# Reading a minibinder interface with fibroblast growth factor

The target is a fibroblast growth factor.

Target sequence: GIMEIRSVSVGVVAIKSVNTGFYLAMNKKGKLYGTKEYNHNCKFKERIEENGYNTYASLKWKHKGRQMFVSLNGKGTPRRGHKTRRKHLSAHFLPMLTS

Starting binder sequence: MTFAELLERVRRAAERGGSVRISARTDLAAAVREETGEPPSDRELIRASQHFRLAVILLALVGGYVMEEERAHEVDGDLVLDFAFDPSKRRPR

Predicted starting complex, target first:
């Protein structure tokens, strides 16, 4: 595979590129970045939503009590976490199902 | 074509500031078959597409590329991933 999604604990994963060894990370301001040093910013709550695709939210960091999700903005640039929501379309892949 | 080769196609588009399209039924299916020796299930293709999108996000973050478009949508019954990169913008590293 191209990504290793490693279980850290129940419902918590780390997301690592097999090719480069970088982890996906989110800081307390909700900024996504890559790092080779595994740390608490690399931990995400993984959830399978009702439509069958996954969301990833920072384990440690919230913004005003709300989860911050891995997401992209409408221009494809990674969106800062404080502008994200679980149900926001930019946080999901739509499944390629029965159409 | 392997997942690594598919990601390299995206990286080349990012370097040039261009677009690239990845098809689930052809590109991702071939990559899964290379790894497992068997044609993928629909669930495996969905998982592969999610993993590939995460890999592209990380590629852009590490490389400082500005991605103008990231879209997953249906074309003729296939899941297609479109990525486009802005040649005039680079993220500071």
């Amino acid at each position: 595979g191209i990504m290793e999604i490693r279980s850290v604990s129940v419902g918590v994963v780390a997301i690592k590129s097999v090719n480069t060894g970088f982890y996906l990370a989110m800081n307390k301001k909700g900024k996504l970045y890559g790092t080779k040093e595994y740390n608490h910013n690399c931990k995400f709550k993984e959830r399978i939503e009702e439509n069958g695709y996954n969301t990833y939210a920072s384990l440690k960091w919230k913004h005003k009590g709300r989860q911050m999700f891995v997401s992209l903005n409408g221009k494809g640039t990674p969106r800062r976490g404080h502008k994200t929501r679980r149900k926001h379309l930019s946080a999901h892949f739509l499944p390629m199902l029965t159409s | 074509m392997t997942f690594a080769e598919l990601l390299e196609r995206v990286r080349r588009a990012a370097e040039r500031g261009g677009s690239v399209r990845i098809s689930a039924r052809t590109d991702l299916a071939a990559a899964v078959r290379e790894e497992t020796g068997e044609p993928p299930s629909d669930r495996e293709l969905i998982r592969a597409s999610q993993h590939f999108r995460l890999a592209v996000i990380l590629l852009a973050l590490v490389g400082g590329y500005v991605m103008e478009e990231e879209r997953a949508h249906e074309v003729d019954g296939d899941l297609v991933l479109d990525f486009a990169f802005d040649p005039s913008k680079r993220r500071p590293r």

Every structure and outcome here is computed, so designs are judged by predicted interface scores, not by measured affinities.

## The third helix and its surroundings

Trial 1 makes p.Leu58Trp in the starting design, our initial reference. Leu58, on the binder's third helix, rests against target Ser17, Phe22, Tyr23 and Leu24. The variant is inferior by the score. No reliable binding arrangement emerges, and a plausible reason is that the indole ring needs more room than this site offers.

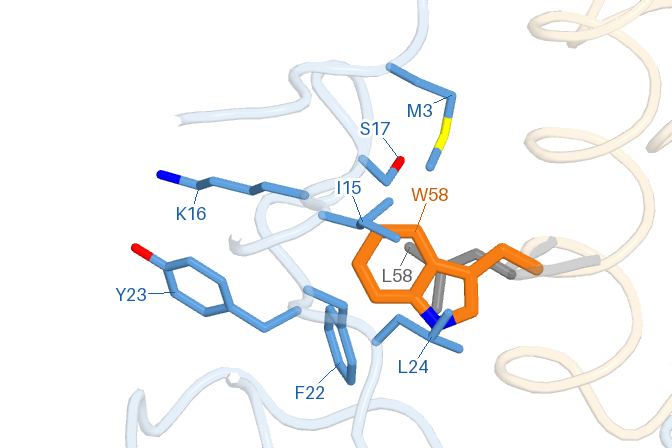
The p.Leu58Trp substitution near target Ser17, Phe22 and Leu24, with the old side chain gray, the new one orange and target residues blue. Each close-up shows one of several predicted models, with close polar atoms joined by dashes; the text goes by what most predictions agree on, which may be fewer bonds.

Trial 2, p.Leu58Ala, shortens the same leucine to a methyl group. It comes out behind in the prediction, with the binder's placement uncertain. Alanine probably cannot reach the surface that leucine covers; together with the tryptophan result, this suggests a site that needs a close fit.

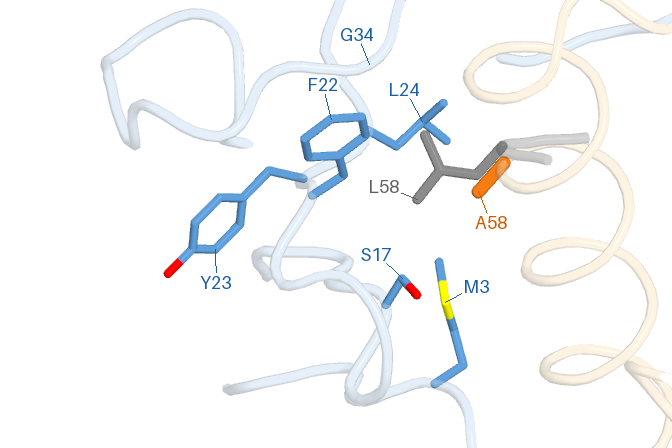
The p.Leu58Ala substitution beside target Ser17, Phe22, Tyr23 and Leu24.

Trial 3, p.Arg91Ala, trims a binder loop residue that lies against target Pro78. The score is essentially unchanged, and the reference stays. Alanine makes no lasting target contact, and binder Leu79 loses its contact with target Met96, so both interactions appear dispensable.

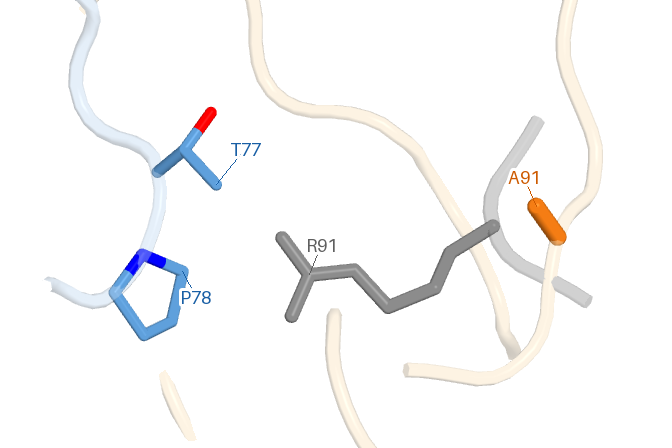
The p.Arg91Ala substitution near target Thr77 and Pro78.

Trial 4 makes p.Gln50Glu/p.Arg53His on the third helix. Binder Gln50 grazes target Tyr53, Asn54 and Phe93, while binder Arg53 leans on that phenylalanine. The pair is inferior by the score and yields no dependable model of the complex. A new carboxylate near aromatic surface could be costly, as could the shorter, stiffer histidine, but their effects cannot be separated.

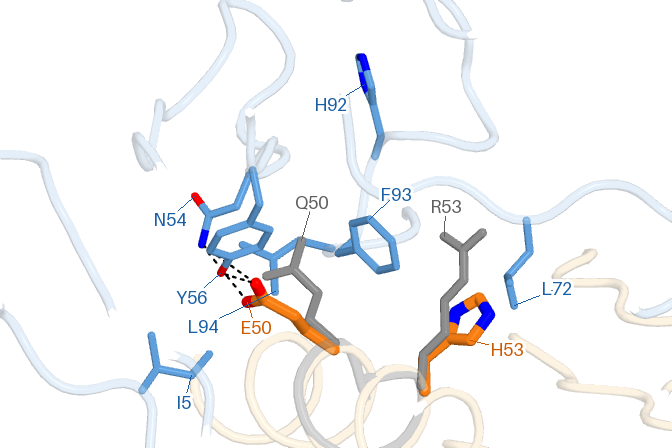
The p.Gln50Glu/p.Arg53His pair with target Asn54, Tyr56 and Phe93.

Trial 5, p.Glu35Phe, replaces a glutamate on the binder's second helix that hydrogen-bonds to the backbone of target Gly1. The design comes out behind, without a settled position on the target. Phenylalanine's side chain cannot make that bond, which may explain the loss.

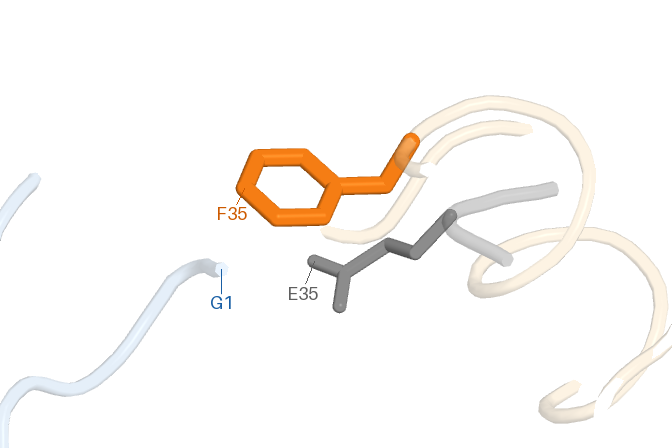
The p.Glu35Phe substitution beside target Gly1.

## Around target Leu72 and Phe93

Trial 6 combines p.Ala4Glu/p.Glu70Met. Ala4, on the binder's first helix, brushes target Asn19; Glu70, on its second strand, lies against target Leu72. The combination comes out ahead in the prediction and becomes the reference.

Binder Met70 keeps the leucine contact, and Glu4 lightly touches target Ile2 and Asn19. The binder also shifts: its Gln50 gains a hydrogen bond to the backbone of target Asn54, while its Ile46, Leu61 and Leu79 leave target Pro95, Pro78 and Met96, respectively. Methionine plausibly suits a nonpolar neighbor better than glutamate does, though neither substitution can take the credit alone.

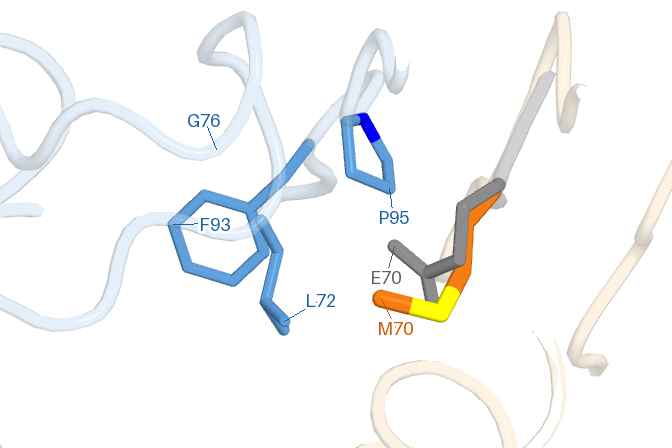
The p.Glu70Met substitution near target Leu72, Gly76 and Phe93.

Trial 7 makes p.Arg53Gln, at a binder arginine that now touches both target Leu72 and Phe93. The variant is superior by the score and is carried forward. Gln53 retains only the phenylalanine contact, and the binder moves again. Its Gln50 and Leu54 settle against target Phe93, and Gln50 hydrogen-bonds to the backbone of target His92. A shorter, neutral, still flexible side chain may let its neighbors seat more closely.

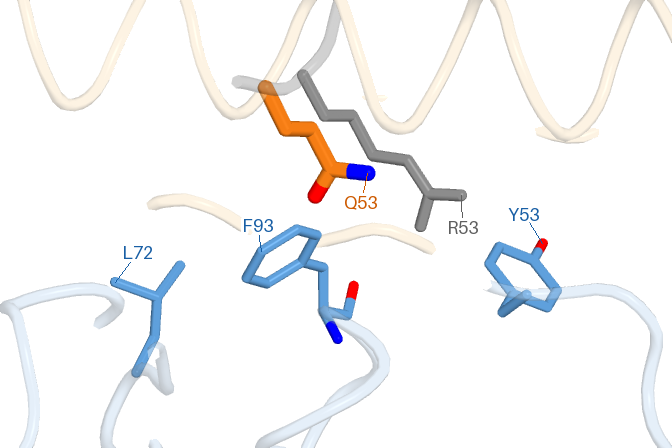
The p.Arg53Gln substitution with target Tyr53, Leu72 and Phe93.

## Around target Ile2 and Phe22

Trial 8, p.Leu58Arg, puts a charged residue where the binder's leucine meets target Ser17, Phe22, Tyr23 and Leu24. It comes out far behind, and the prediction cannot place the binder reliably. Arginine is probably too long, and burying its charge would mean shedding water with little in return.

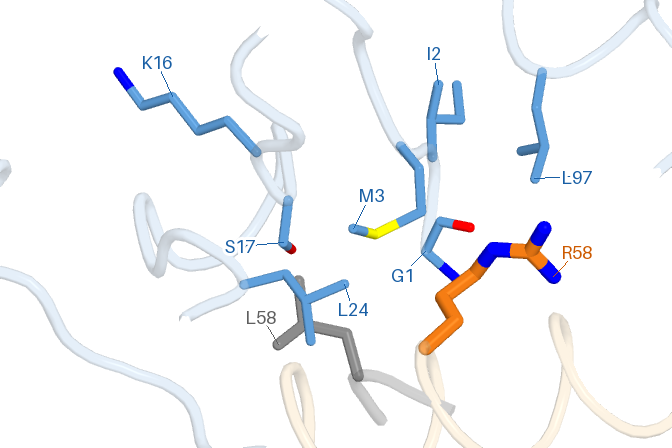
The p.Leu58Arg substitution near target Met3, Lys16, Ser17 and Leu24.

Trial 9, p.Leu7Tyr, enlarges a first-helix residue that contacts target Ile2. The designs are about level by the score, so the reference keeps leucine. Tyrosine holds the same contact, and binder Ser49 gains one with target Pro95. The position seems to tolerate a ring without profiting from it.

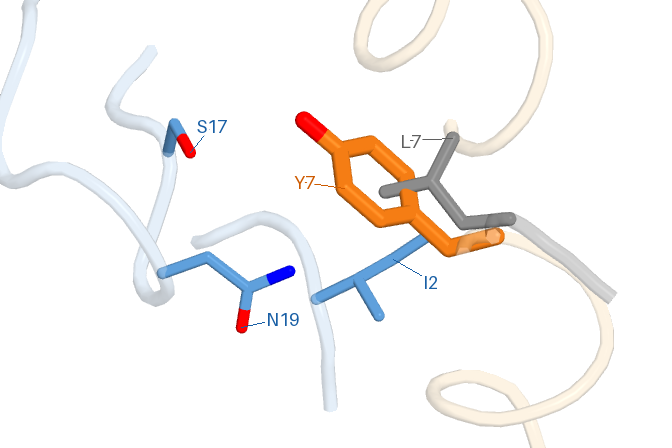
The p.Leu7Tyr substitution beside target Ile2, Ser17 and Asn19.

Trial 10, p.Leu58Ile, swaps the leucine facing target Ser17, Phe22, Tyr23 and Leu24 for its isomer. The result is far inferior by the score. Isoleucine keeps target Ser17 and Leu24 but trades Phe22 and Tyr23 for Met3 and Ile15. Elsewhere, binder Ile46 and Gln50 lose contact with target Tyr53, and Gln50 gives up its bond to target His92 while gaining one to target Asn54. Branching nearer the backbone probably changes how the helix sits: equal size and similar hydrophobicity do not guarantee an equal fit.

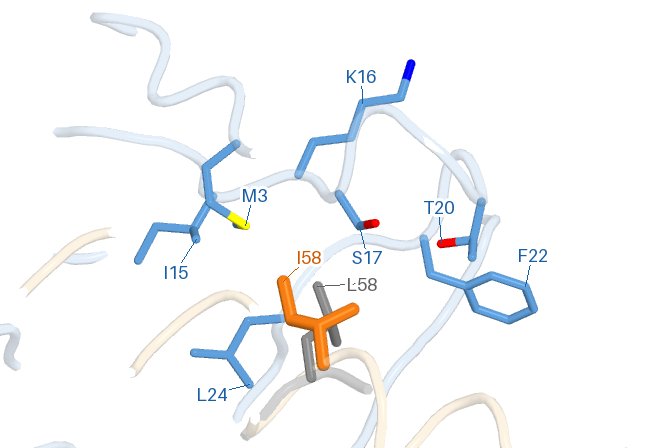
The p.Leu58Ile substitution among target Met3, Ile15, Phe22 and Leu24.

Trial 11 makes p.Ala55Ser/p.Leu58Gln, changing that same leucine along with the binder alanine a turn away, which sits against target Ile2 and Met3. The pair comes out far behind, with no trustworthy bound arrangement. Both substitutions bring polar groups to largely nonpolar surface, a likely cost whose division between them is unknown.

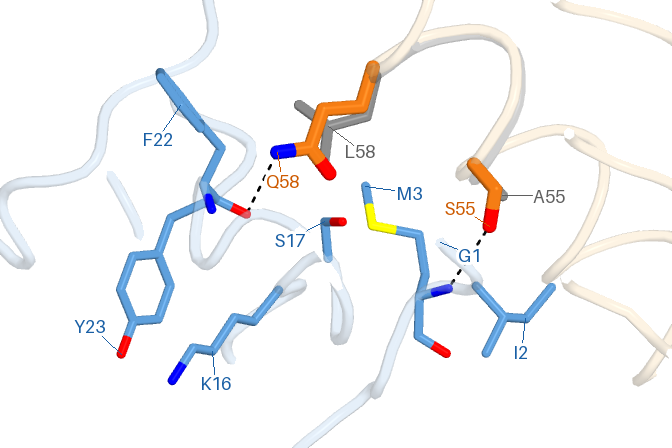
The p.Ala55Ser/p.Leu58Gln pair near target Ile2, Met3, Ser17 and Phe22.

Trial 12 makes p.Glu4Arg/p.Val62Glu. In the reference, binder Glu4 rests on target Ile2, and Val62, on the third helix, on target Phe22. This variant is inferior by the score. Arg4 only skims target Ile2 and Asn19, while Glu62 keeps the phenylalanine contact and both touches and hydrogen-bonds to target Thr20. Binder Gln50 and Leu54 lose their packing against target Phe93, and the bond to target His92 disappears. These losses may outweigh the new bond, although either substitution could be responsible.

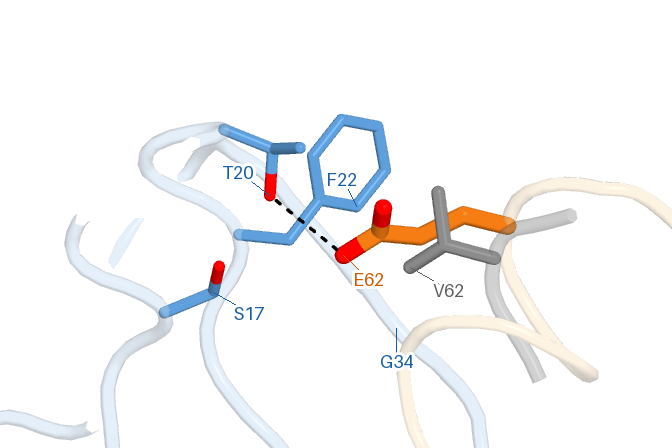
The p.Val62Glu substitution beside target Thr20 and Phe22.

## Along target Tyr53 and Tyr56

Trial 13 pairs p.Glu35Asp/p.Leu54Ile. Binder Glu35 bonds to the backbone of target Gly1, and Leu54, on the third helix, lies against target Tyr56 and Phe93. The prediction puts the pair behind. All those contacts survive, and Ile54 adds target Met3, so the contacts do not explain the result.

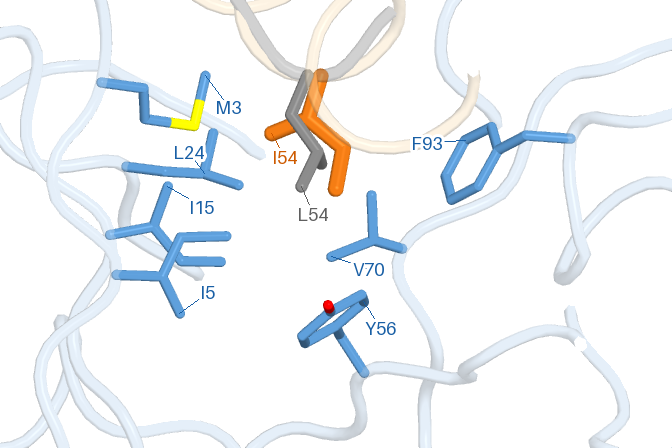
The p.Leu54Ile substitution with target Met3, Tyr56 and Phe93.

Trial 14 makes p.Leu54Thr/p.Ile57Phe on the third helix, where Leu54 meets target Tyr56 and Phe93, and Ile57 meets target Leu72 and Phe93. By the score it is far inferior, and its binding geometry is unresolved. Threonine may cover too little aromatic surface, phenylalanine may crowd its neighbors, or both.

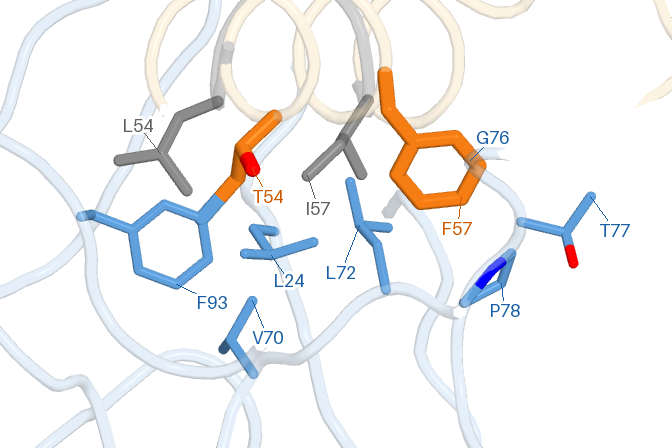
The p.Leu54Thr/p.Ile57Phe pair near target Val70, Leu72 and Phe93.

Trial 15, p.His51Leu, replaces a third-helix histidine that touches target Ile5. It comes out ahead and becomes the reference. Leucine keeps that contact, and binder Met70 gains one with target Phe93. Meanwhile, binder Leu7 leaves target Ile2, binder Leu54 leaves target Tyr56, and binder Gln50 loses its bond to target His92. An aliphatic side chain probably matches the target's isoleucine better than a polar imidazole does.

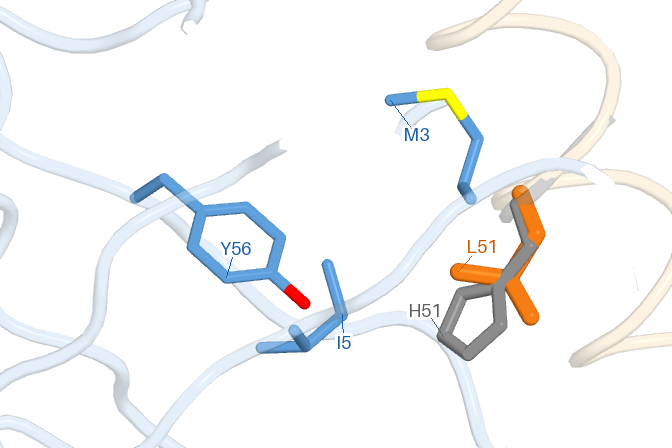
The p.His51Leu substitution beside target Met3, Ile5 and Tyr56.

Trial 16 makes p.Ile46Leu/p.Ala55Ser on the third helix. Binder Ile46 lies against target Gly52 and Tyr53, and binder Ala55 against target Ile2 and Met3. The variant is inferior by the score. Leu46 adds target Leu94, but Ser55 loses target Met3. Binder Glu69 also loses its backbone hydrogen bond with target Lys75, and binder Met70 parts from target Phe93. Serine's hydroxyl may suit this nonpolar spot poorly, consistent with trial 11, but neither trial isolates it.

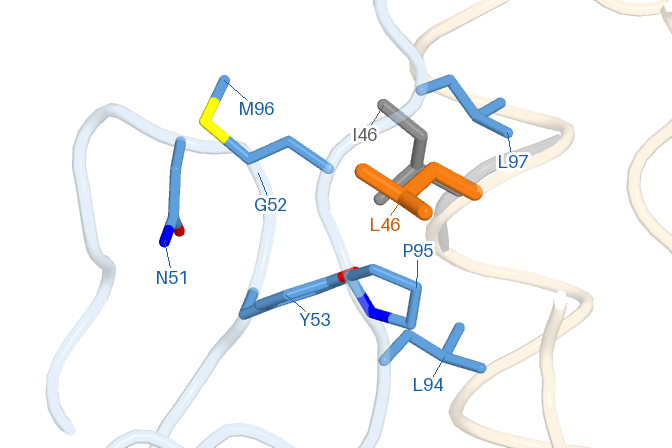
The p.Ile46Leu substitution near target Gly52, Tyr53 and Leu94.

## The whole interface

The best design is that of trial 15, carrying p.Ala4Glu/p.His51Leu/p.Arg53Gln/p.Glu70Met. It is far superior to the start by the score, and its interface is predicted with confidence.

Final binder sequence: MTFEELLERVRRAAERGGSVRISARTDLAAAVREETGEPPSDRELIRASQLFQLAVILLALVGGYVMEEMRAHEVDGDLVLDFAFDPSKRRPR

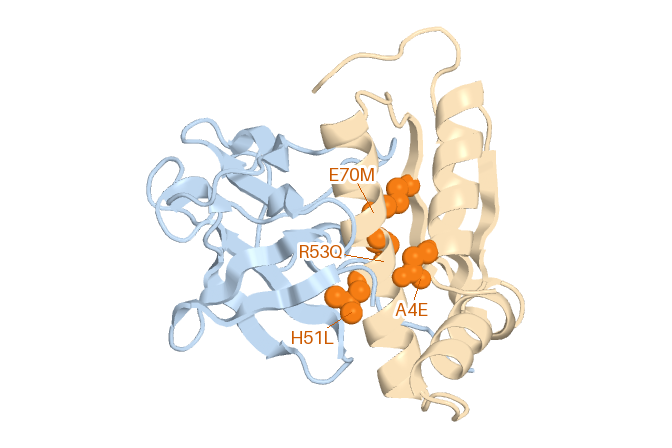
The final complex, with the target pale blue, the binder pale orange and side chains that differ from the start as orange spheres.

The predictions favor a third helix that presents closely fitted nonpolar side chains. The clearest preference is for leucine at binder position 58, against target Ser17, Phe22, Tyr23 and Leu24; larger, smaller, charged and differently branched replacements all fall behind. Leucine is also favored over histidine at position 51, facing target Ile5. Binder Ile46, Leu54, Ala55, Ile57 and Val62 extend this face and seem worth keeping, though their evidence comes from paired substitutions.

Beside that face, the predictions favor neutral polar residues: binder Gln50 hydrogen-bonds to the backbone of target Asn54, and binder Gln53 to target Tyr53. Binder Met70, introduced together with Glu4, covers target Leu72 and Phe93. Other modelled anchors join binder Glu35 to the backbone of target Gly1 and, at positions never varied, binder Arg47 to target Glu46 by a salt bridge and binder Glu69 to target Lys75 through their backbones.

For predicted binding, avoid reshaping binder Leu58, adding polarity to the nonpolar face, or replacing binder Glu35 with a side chain that cannot hydrogen-bond.